The target is a DUF3850 domain-containing protein from Xenorhabdus, and the sequence used may be just one domain of it.

Target sequence: MFDVRLPTQRINTMEINKMTKGTMNTIHNLKIRSVDFNAINGGDKKAEFRINDHEYKKGDFLGLHEIDDNDNFTSDSIFVKVTDVTVIDSDLYPQIGGEFVLLSFELSSMSYVFA

Starting minibinder, 71 residues: MKLIAKVYFGTDNPKIPLEDRYIDETIADVDEEKNEPTMKIKLSEEDREKLFSEDSDYKGKHKIEFYDEEQ

Modelled complex:
Amino acid sequence: MFDVRLPTQRINTMEINKMTKGTMNTIHNLKIRSVDFNAINGGDKKAEFRINDHEYKKGDFLGLHEIDDNDNFTSDSIFVKVTDVTVIDSDLYPQIGGEFVLLSFELSSMSYVFA
Amino acid sequence: MKLIAKVYFGTDNPKIPLEDRYIDETIADVDEEKNEPTMKIKLSEEDREKLFSEDSDYKGKHKIEFYDEEQ
């Protein structure tokens, strides 16, 4: 008689971006200037170049909080869903000082309501 | 489909229990083909300040957990 006990603690990546029971996504909250906010919200701008200071993943969200020319938050924010993450570092561009990401995204229907 | 969305501050501090990171619980209306939610997250101005404070344990991130709504 064969008795098999398997400690199966594997991450199943096939369903990582599917929103079902127990799924966890990250919202990365970032400041964004009004010109870029308006370009994203209007559909003209579909990517952002940022310092790689988060653990950005495809399927995560960016919560973009608009700031004005005086660095004050406005009453506005938008969400985008990350569709691609490209890491840019000195392996690719030897003279670049630091590690960056190009985040490709699409508009999301999520929103903050500030209370 | 409709899912329950529970929203918390993201933090790496193991001393802060999940209930102390709570932000909101709401219903997400999810486009099943695109796996994209429509939802509104209640956020106070105080909590927004925590997200962008250099010294905050709550800096930068939220975590969202999605749960089935029993139909």

The site centred on two target segments, one around Gly22 to Lys31 and the other around Ser111 to Phe114. The starting binder's fourth strand paired with the first, and its third strand with the second, while its helix lay against target His65 and Phe73. All structures and shifts in binding were computed, and none was checked by measurement.

## Trial 1: His62Gln and Glu70Asn

Flag on His62Gln with Glu70Asn: a predicted affinity gain. On the binder's fourth strand, Gln62 kept the histidine's contacts with target Ile27 and Tyr112 and added a hydrogen bond to target Asn29. A flexible amide that both donates and accepts hydrogen bonds may suit this spot. Loop residue 70 gave up only a faint contact with target Lys21. The two changes were not tested apart, and both entered the incumbent, the best design so far.

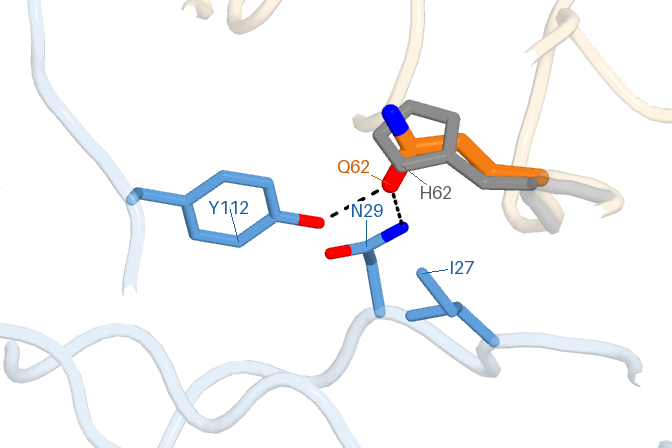
His62Gln with target Ile27, Asn29 and Tyr112, showing the old side chain in gray, the new one in orange and target residues in blue. Throughout, dashed lines are the polar contacts of just the one model drawn; the text goes by what most predictions agree on, which may be fewer bonds.

## Trial 2: Ile64Ala and Tyr67Lys

Put simply, Ile64Ala with Tyr67Lys was predicted to make the binder stick far less tightly. Ala64 retained the backbone hydrogen bond to target Asn25 but no longer reached target Ile27, and Lys67 lost the tyrosine's marginal contact with target Lys21. Binder Pro37 also came away from target Met19 and Met110. Removing nonpolar bulk at 64 probably loosened the interface. The incumbent stayed.

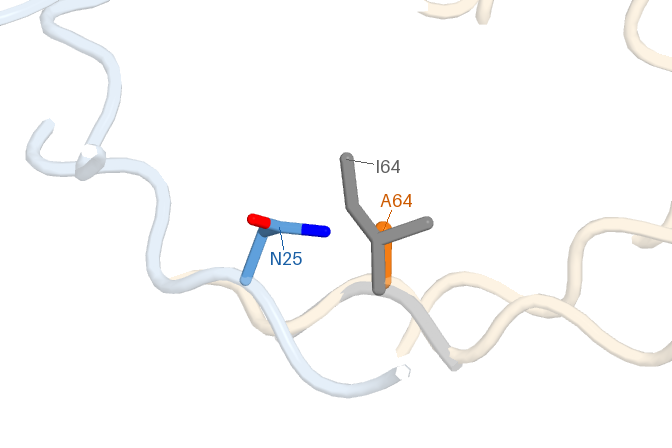
Ile64Ala near target Asn25, with the old binder laid onto the new pose.

## Trial 3: Glu45Asp and Phe66Ile

The Glu45Asp, Phe66Ile form gripped the target less tightly in the prediction. Binder Phe66 had rested against target Met19 and made backbone hydrogen bonds with target Gly22 and Thr23, whereas isoleucine only grazed that stretch. Helix residue 45 had no lasting contact in either form, so the missing ring was the likelier cause. Neither change was kept.

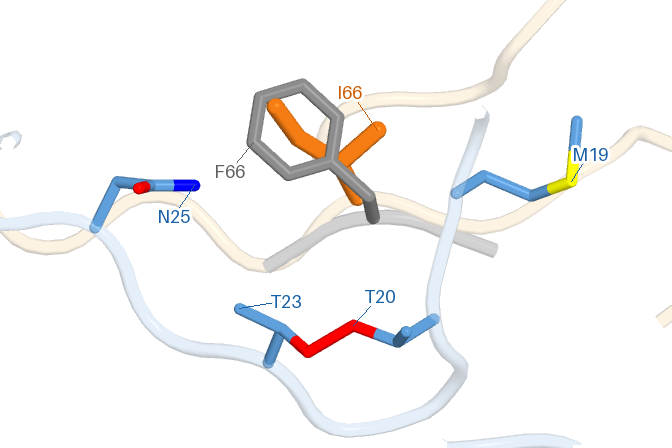
Phe66Ile with target Met19, Thr20, Thr23 and Asn25.

## Trial 4: Thr38Ser and Lys63Ile

Flag on Thr38Ser with Lys63Ile: a computed gain in affinity. Binder Ile63 lay against target Met24 and Thr26, as the lysine had, but without its hydrogen bond to Thr26. Ser38 made less contact with target Ser109 than threonine had. The contacts did not explain the gain, though isoleucine's preference for strands may have contributed. Both changes joined the incumbent.

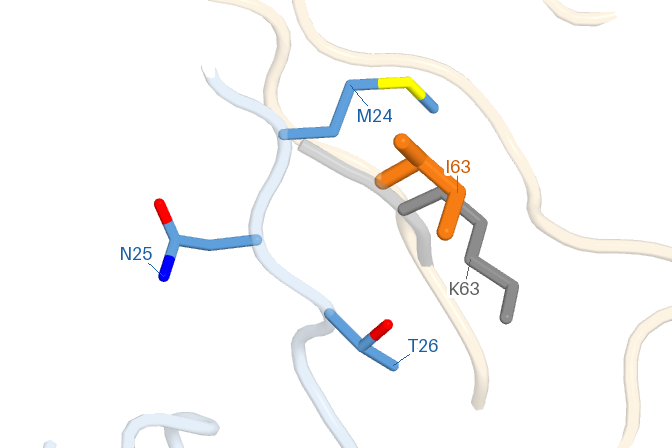
Lys63Ile with target Met24, Asn25 and Thr26.

## Trial 5: Ser38Asn and Ile63His

Put simply, Ser38Asn with Ile63His left predicted binding about as before. Binder Asn38 restored fuller contact with target Ser109, and His63 covered the same target Met24 and Thr26. Elsewhere, binder Glu36 gained a hydrogen bond to target Ser108, while binder Val30 and Asn35 lost contacts with target Met19. These shifts may have offset one another, and the incumbent stood.

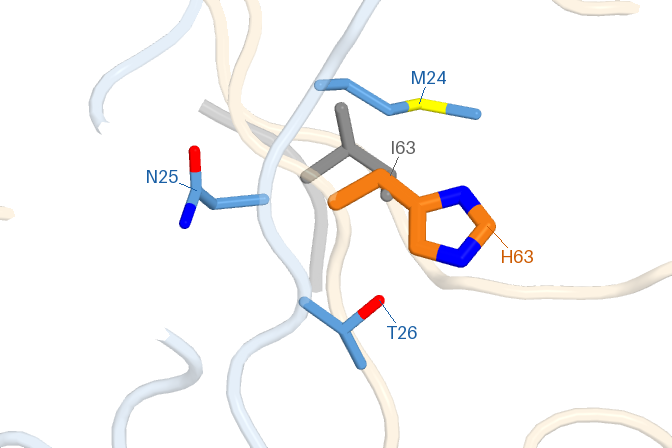
Ile63His with target Met24, Asn25 and Thr26.

## Trial 6: Leu43Lys and Lys59Ile

The Leu43Lys, Lys59Ile form was predicted to grip far less tightly. On the binder's third strand, Lys43 kept the leucine's contact with target Tyr112, reached target Phe114 and hydrogen-bonded to target Ser75 and Ser77. Those additions may not have repaid the cost of partly burying a charge beside aromatic rings. Binder Leu3 and Val30 also left target Met19, while loop residue 59 still just brushed target His54. The pair was dropped.

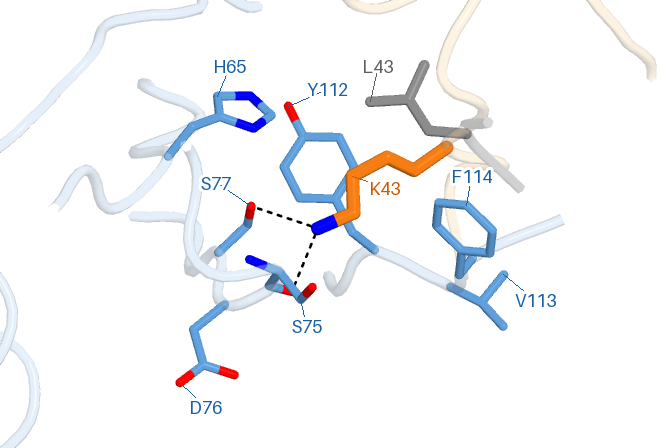
Leu43Lys with target Ser75, Ser77, Tyr112 and Phe114 among the surrounding residues.

## Trial 7: Ser38Gly, Leu43Lys and Ile64Pro

Flag on Ser38Gly, Leu43Lys and Ile64Pro: a large predicted affinity loss. The binder could not be placed reliably, so its new contacts were unknown. Proline lacks the backbone NH used in strand pairing and probably disrupted the link from binder residue 64 to target Asn25. Glycine tends to destabilize strands, and Lys43 again replaced the leucine that had lain against target Tyr112. None of the three was kept.

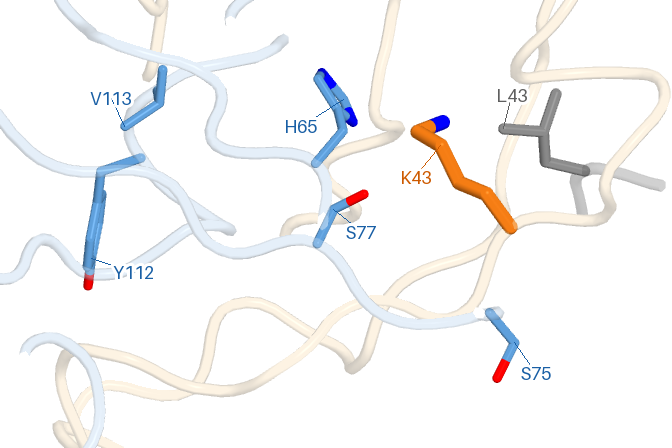
Leu43Lys with target His65, Ser75, Ser77, Tyr112 and Val113.

## Trial 8: Pro37Ile, Arg48Val and Lys61Arg

Put simply, Pro37Ile, Arg48Val and Lys61Arg left the binder sticking about as tightly in the model. Of the proline's target partners, Met19, Phe61 and Met110, Ile37 kept only Phe61. Helix residue Val48 held target Phe73 and Phe114 but lost target His65, and binder Arg61 traded target Thr26 for glancing contacts nearby. Why the thinner interface cost so little was unclear. The incumbent remained.

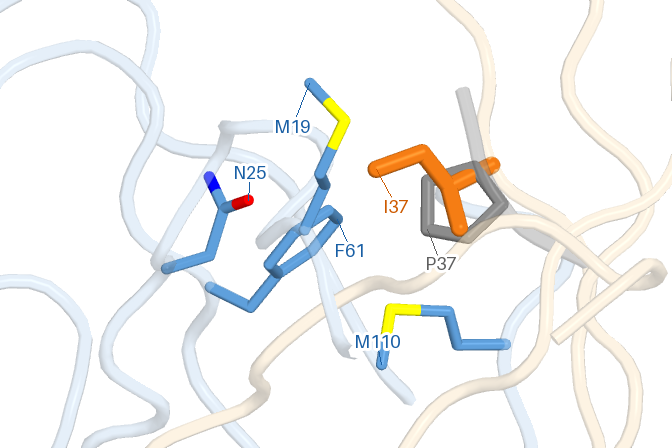
Pro37Ile with target Met19, Asn25, Phe61 and Met110.

## Trial 9: Pro17Lys, Asp24Thr and Glu65Gln

The Pro17Lys, Asp24Thr, Glu65Gln form was computed to grip more tightly. Binder residues 17 and 24, in a loop and the second strand, had no lasting target contact before or after. Gln65 lay against target Met24 just as the glutamate had. No new contact explained the gain, although the set made the binder less negative and Thr24 may have favored its strand. All three passed into the incumbent.

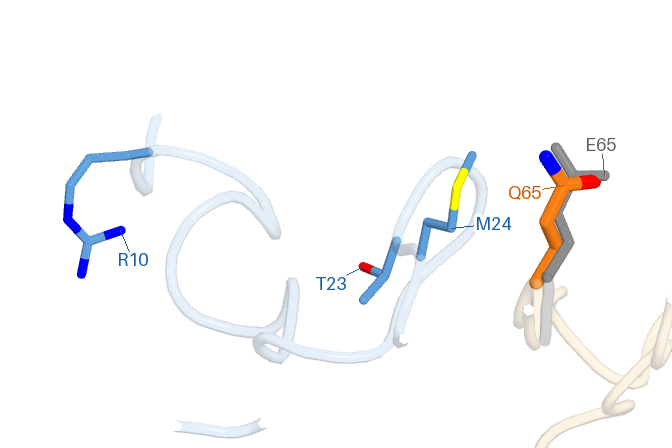
Glu65Gln with target Arg10, Thr23 and Met24.

## Trial 10: Leu43Val and Phe66Leu

Flag on Leu43Val with Phe66Leu: a predicted drop in affinity. Binder Val43 kept the strand pairing and target Tyr112, and added target Phe114. Leu66 lost the ring's contacts with target Met19 and Thr23, and its backbone bonded to target Gly22 in place of Lys21 and Thr23. As with isoleucine earlier, an aliphatic side chain seemed a poor substitute at 66, though Val43 may have shared the cost. Both were discarded.

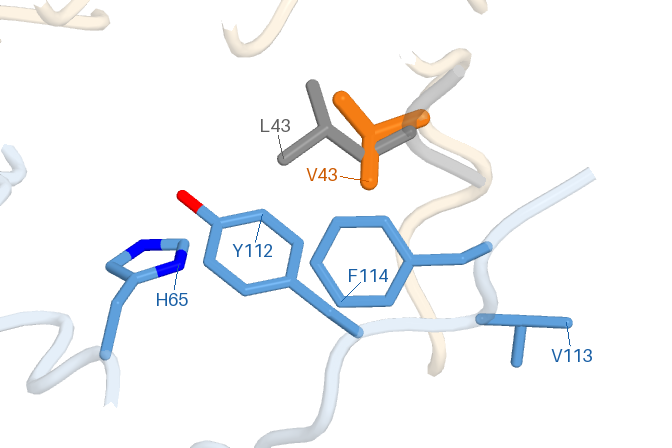
Leu43Val with target His65, Tyr112, Val113 and Phe114.

## Trial 11: Glu36Val and Ile64Val

Put simply, Glu36Val with Ile64Val was expected to make the binder stick less tightly. Binder Val36 removed a negative charge near target Glu106, but also exchanged contact with target Lys81 for Ser108. Val64 retained target Asn25 and Ile27 despite being one carbon smaller. Either the lost lysine contact or poorer filling at 64 could have outweighed the eased repulsion. The incumbent was unchanged.

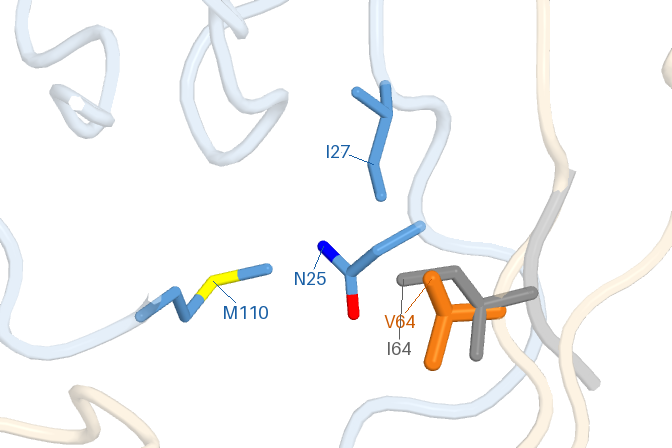
Ile64Val with target Asn25, Ile27 and Met110.

## Trial 12: Glu45Gln and Leu51Ile

The Glu45Gln, Leu51Ile form had a weaker predicted grip. Both changes lay in the binder's helix: Gln45 lost a faint contact with target Ala115, and Ile51 met target Asn29 more fully than leucine had. Binder Lys61 lost target Thr26. These small shifts explained little, though isoleucine's branching near the backbone generally suits helices less well. Neither change went forward.

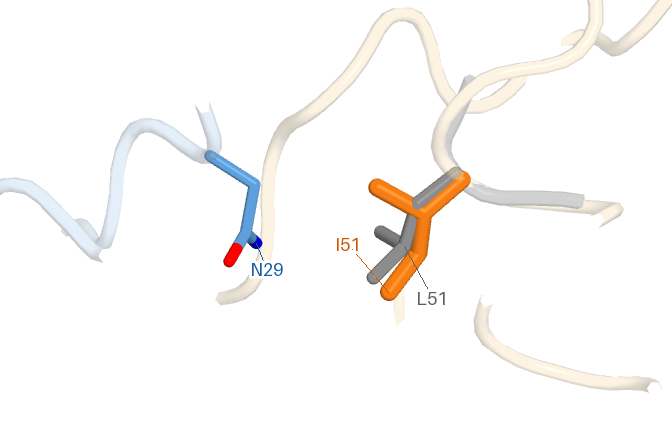
Leu51Ile with target Asn29.

## Trial 13: Pro37Phe and Gln65Phe

Flag on Pro37Phe with Gln65Phe: a large computed loss of affinity. No dependable bound arrangement emerged. Binder Pro37 had fitted among target Met19, Phe61 and Met110, and since isoleucine had been tolerated there, a phenyl ring may simply have been too big. The second ring, replacing the glutamine beside target Met24, could also have contributed. The incumbent stayed.

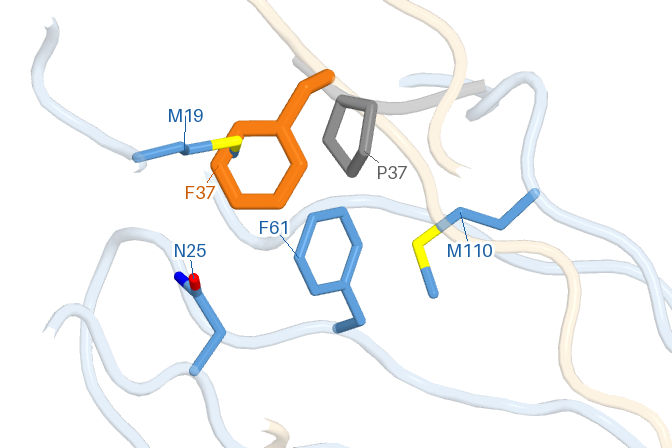
Pro37Phe with target Met19, Asn25, Phe61 and Met110, the variant laid onto the earlier design's pose.

## Trial 14: Leu51Ala and Ile64His

Put simply, Leu51Ala with Ile64His made predicted binding much weaker. Binder His64 kept its backbone bond and lay against target Asn25 and Ile27, but binder Pro37 lost target Met110. A rigid, polar ring probably fitted this largely nonpolar spot badly. Ala51 skimmed target Asn29 as leucine had, though its smaller size may have weakened the binder's own packing. The pair was set aside.

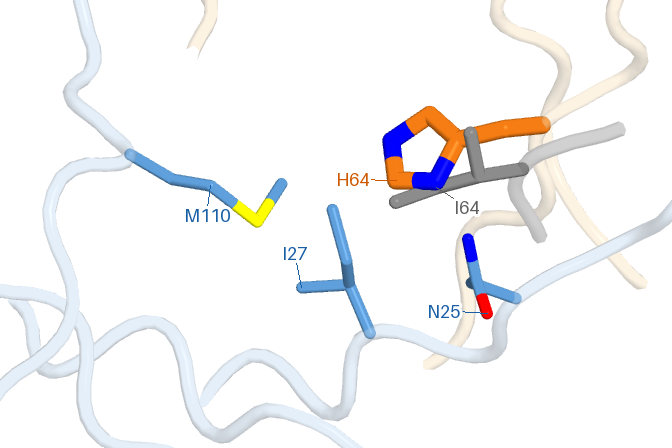
Ile64His with target Asn25, Ile27 and Met110.

## Trial 15: Glu45Ser and Ile64Met

The Glu45Ser, Ile64Met form was modelled as gripping about as tightly. Binder Met64 kept target Ile27 and extended to target Asn25, Phe61 and Met110, while binder Pro37 lost Met110. Ser45 remained on the fringe of target Ala115. A flexible, nonpolar chain of sufficient size apparently could stand in for isoleucine, but the wider contact brought no net gain, and the incumbent stood.

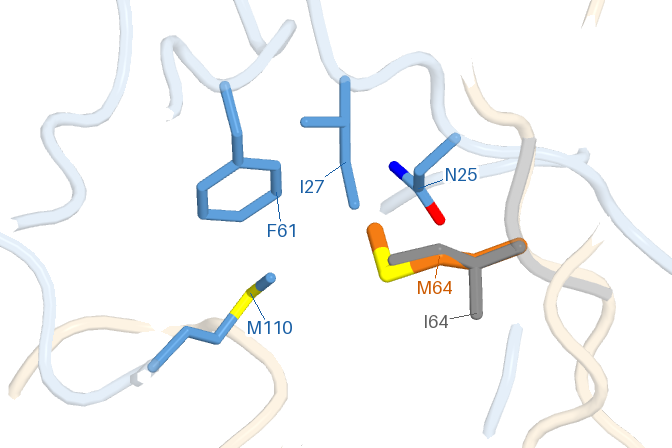
Ile64Met with target Asn25, Ile27, Phe61 and Met110.

## Trial 16: Met39Ile and Leu43Ile

Flag on Met39Ile with Leu43Ile: a large predicted fall in affinity. Both binder residues kept their third-strand backbone bonds. Ile39 still met target Met110, and Ile43 added target Phe114 to Tyr112, so the contacts did not account for the loss. Shape may have mattered, since every replacement of Leu43 had appeared in a variant predicted to be weaker, though never alone. Neither change was kept.

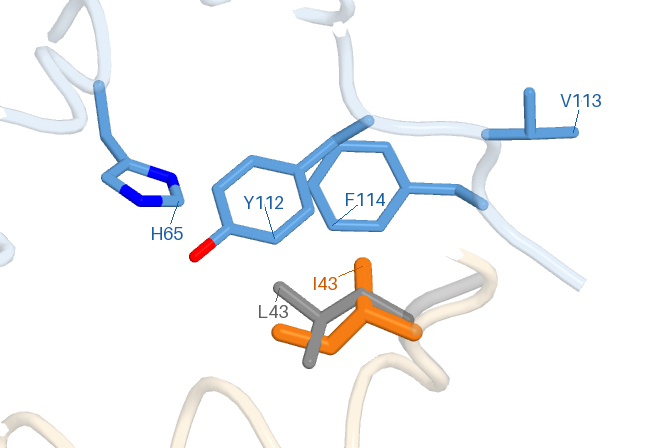
Leu43Ile with target His65, Tyr112, Val113 and Phe114.

## Trial 17: Met1Trp and Val30Leu

Put simply, Met1Trp with Val30Leu was predicted to loosen the binder's hold. Binder residue 1 made no lasting target contact in either form. On the second strand, Leu30 met target Ile16 instead of Met19, and binder Pro37 lost target Phe61 and Met110. The longer side chain may have unsettled this nonpolar cluster, despite new hydrogen bonds nearby. The incumbent remained.

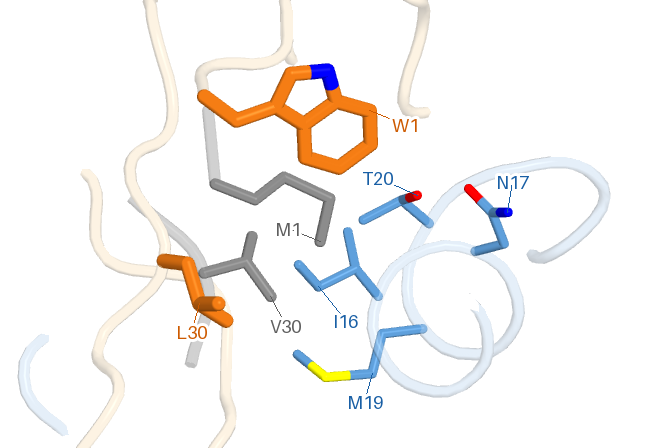
Val30Leu and Met1Trp, with target Ile16, Asn17, Met19 and Thr20.

## Trial 18: Lys59His and Gly60Leu

The Lys59His, Gly60Leu form gripped far less tightly in the prediction. In this binder loop, His59 lost a slight contact with target His54, while Leu60 picked up that residue and kept its hydrogen bonds to target Asn29. The contacts left the loss unexplained, but the loop may need a backbone shape that glycine adopts more easily. Both changes were dropped.

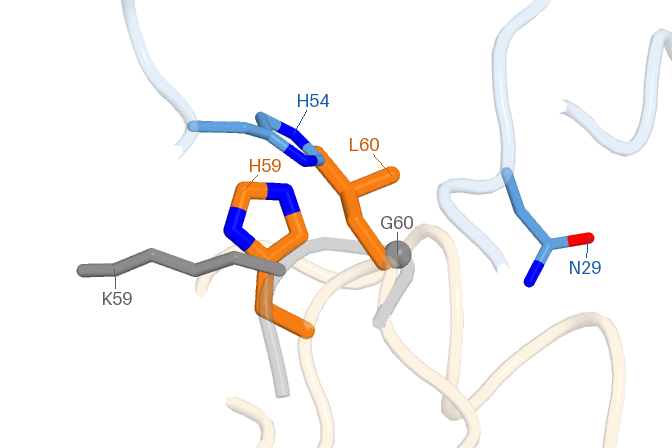
Gly60Leu and Lys59His, with target Asn29 and His54.

## The final design

The best design came from trial 9 and carried Pro17Lys, Asp24Thr, Thr38Ser, His62Gln, Lys63Ile, Glu65Gln and Glu70Asn. It was predicted to bind far better than the start, with a confidently modelled interface.

Final sequence: MKLIAKVYFGTDNPKIKLEDRYITETIADVDEEKNEPSMKIKLSEEDREKLFSEDSDYKGKQIIQFYDENQ

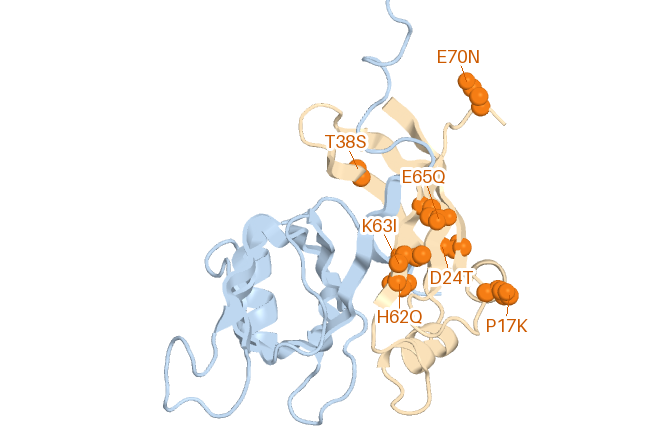
The final complex, with the target in pale blue, the binder in pale orange and side chains that differ from the start as orange spheres.

## What the target wants

The predictions favored a binder that paired with both target strands, through binder residues 39, 41 and 43 on one side and 60, 62, 64 and 66 on the other. Because changes always came in groups, the side-chain preferences are inferences.

Binder position 64 favored isoleucine or methionine against target Ile27, and position 66 phenylalanine against target Met19, alongside binder Leu3, Val30 and a compact residue at 37. Met39 and Leu43 were best left against target Met110 and Tyr112, with glycine at 60. Gln62, bonding to target Asn29 and Tyr112, and the uncharged Ile63 and Gln65 over target Met24 all arrived with predicted gains. In the helix, Phe52 covered target His65 and Phe73 but was never varied, while position 48 tolerated valine.

The predictions argued against small, polar or proline residues at 64, aliphatic replacements at 66, lysine or a beta-branched residue at 43, and probably a bulky ring at 37. Extra contacts alone were a poor guide, since several variants gained them and were still predicted to bind more weakly.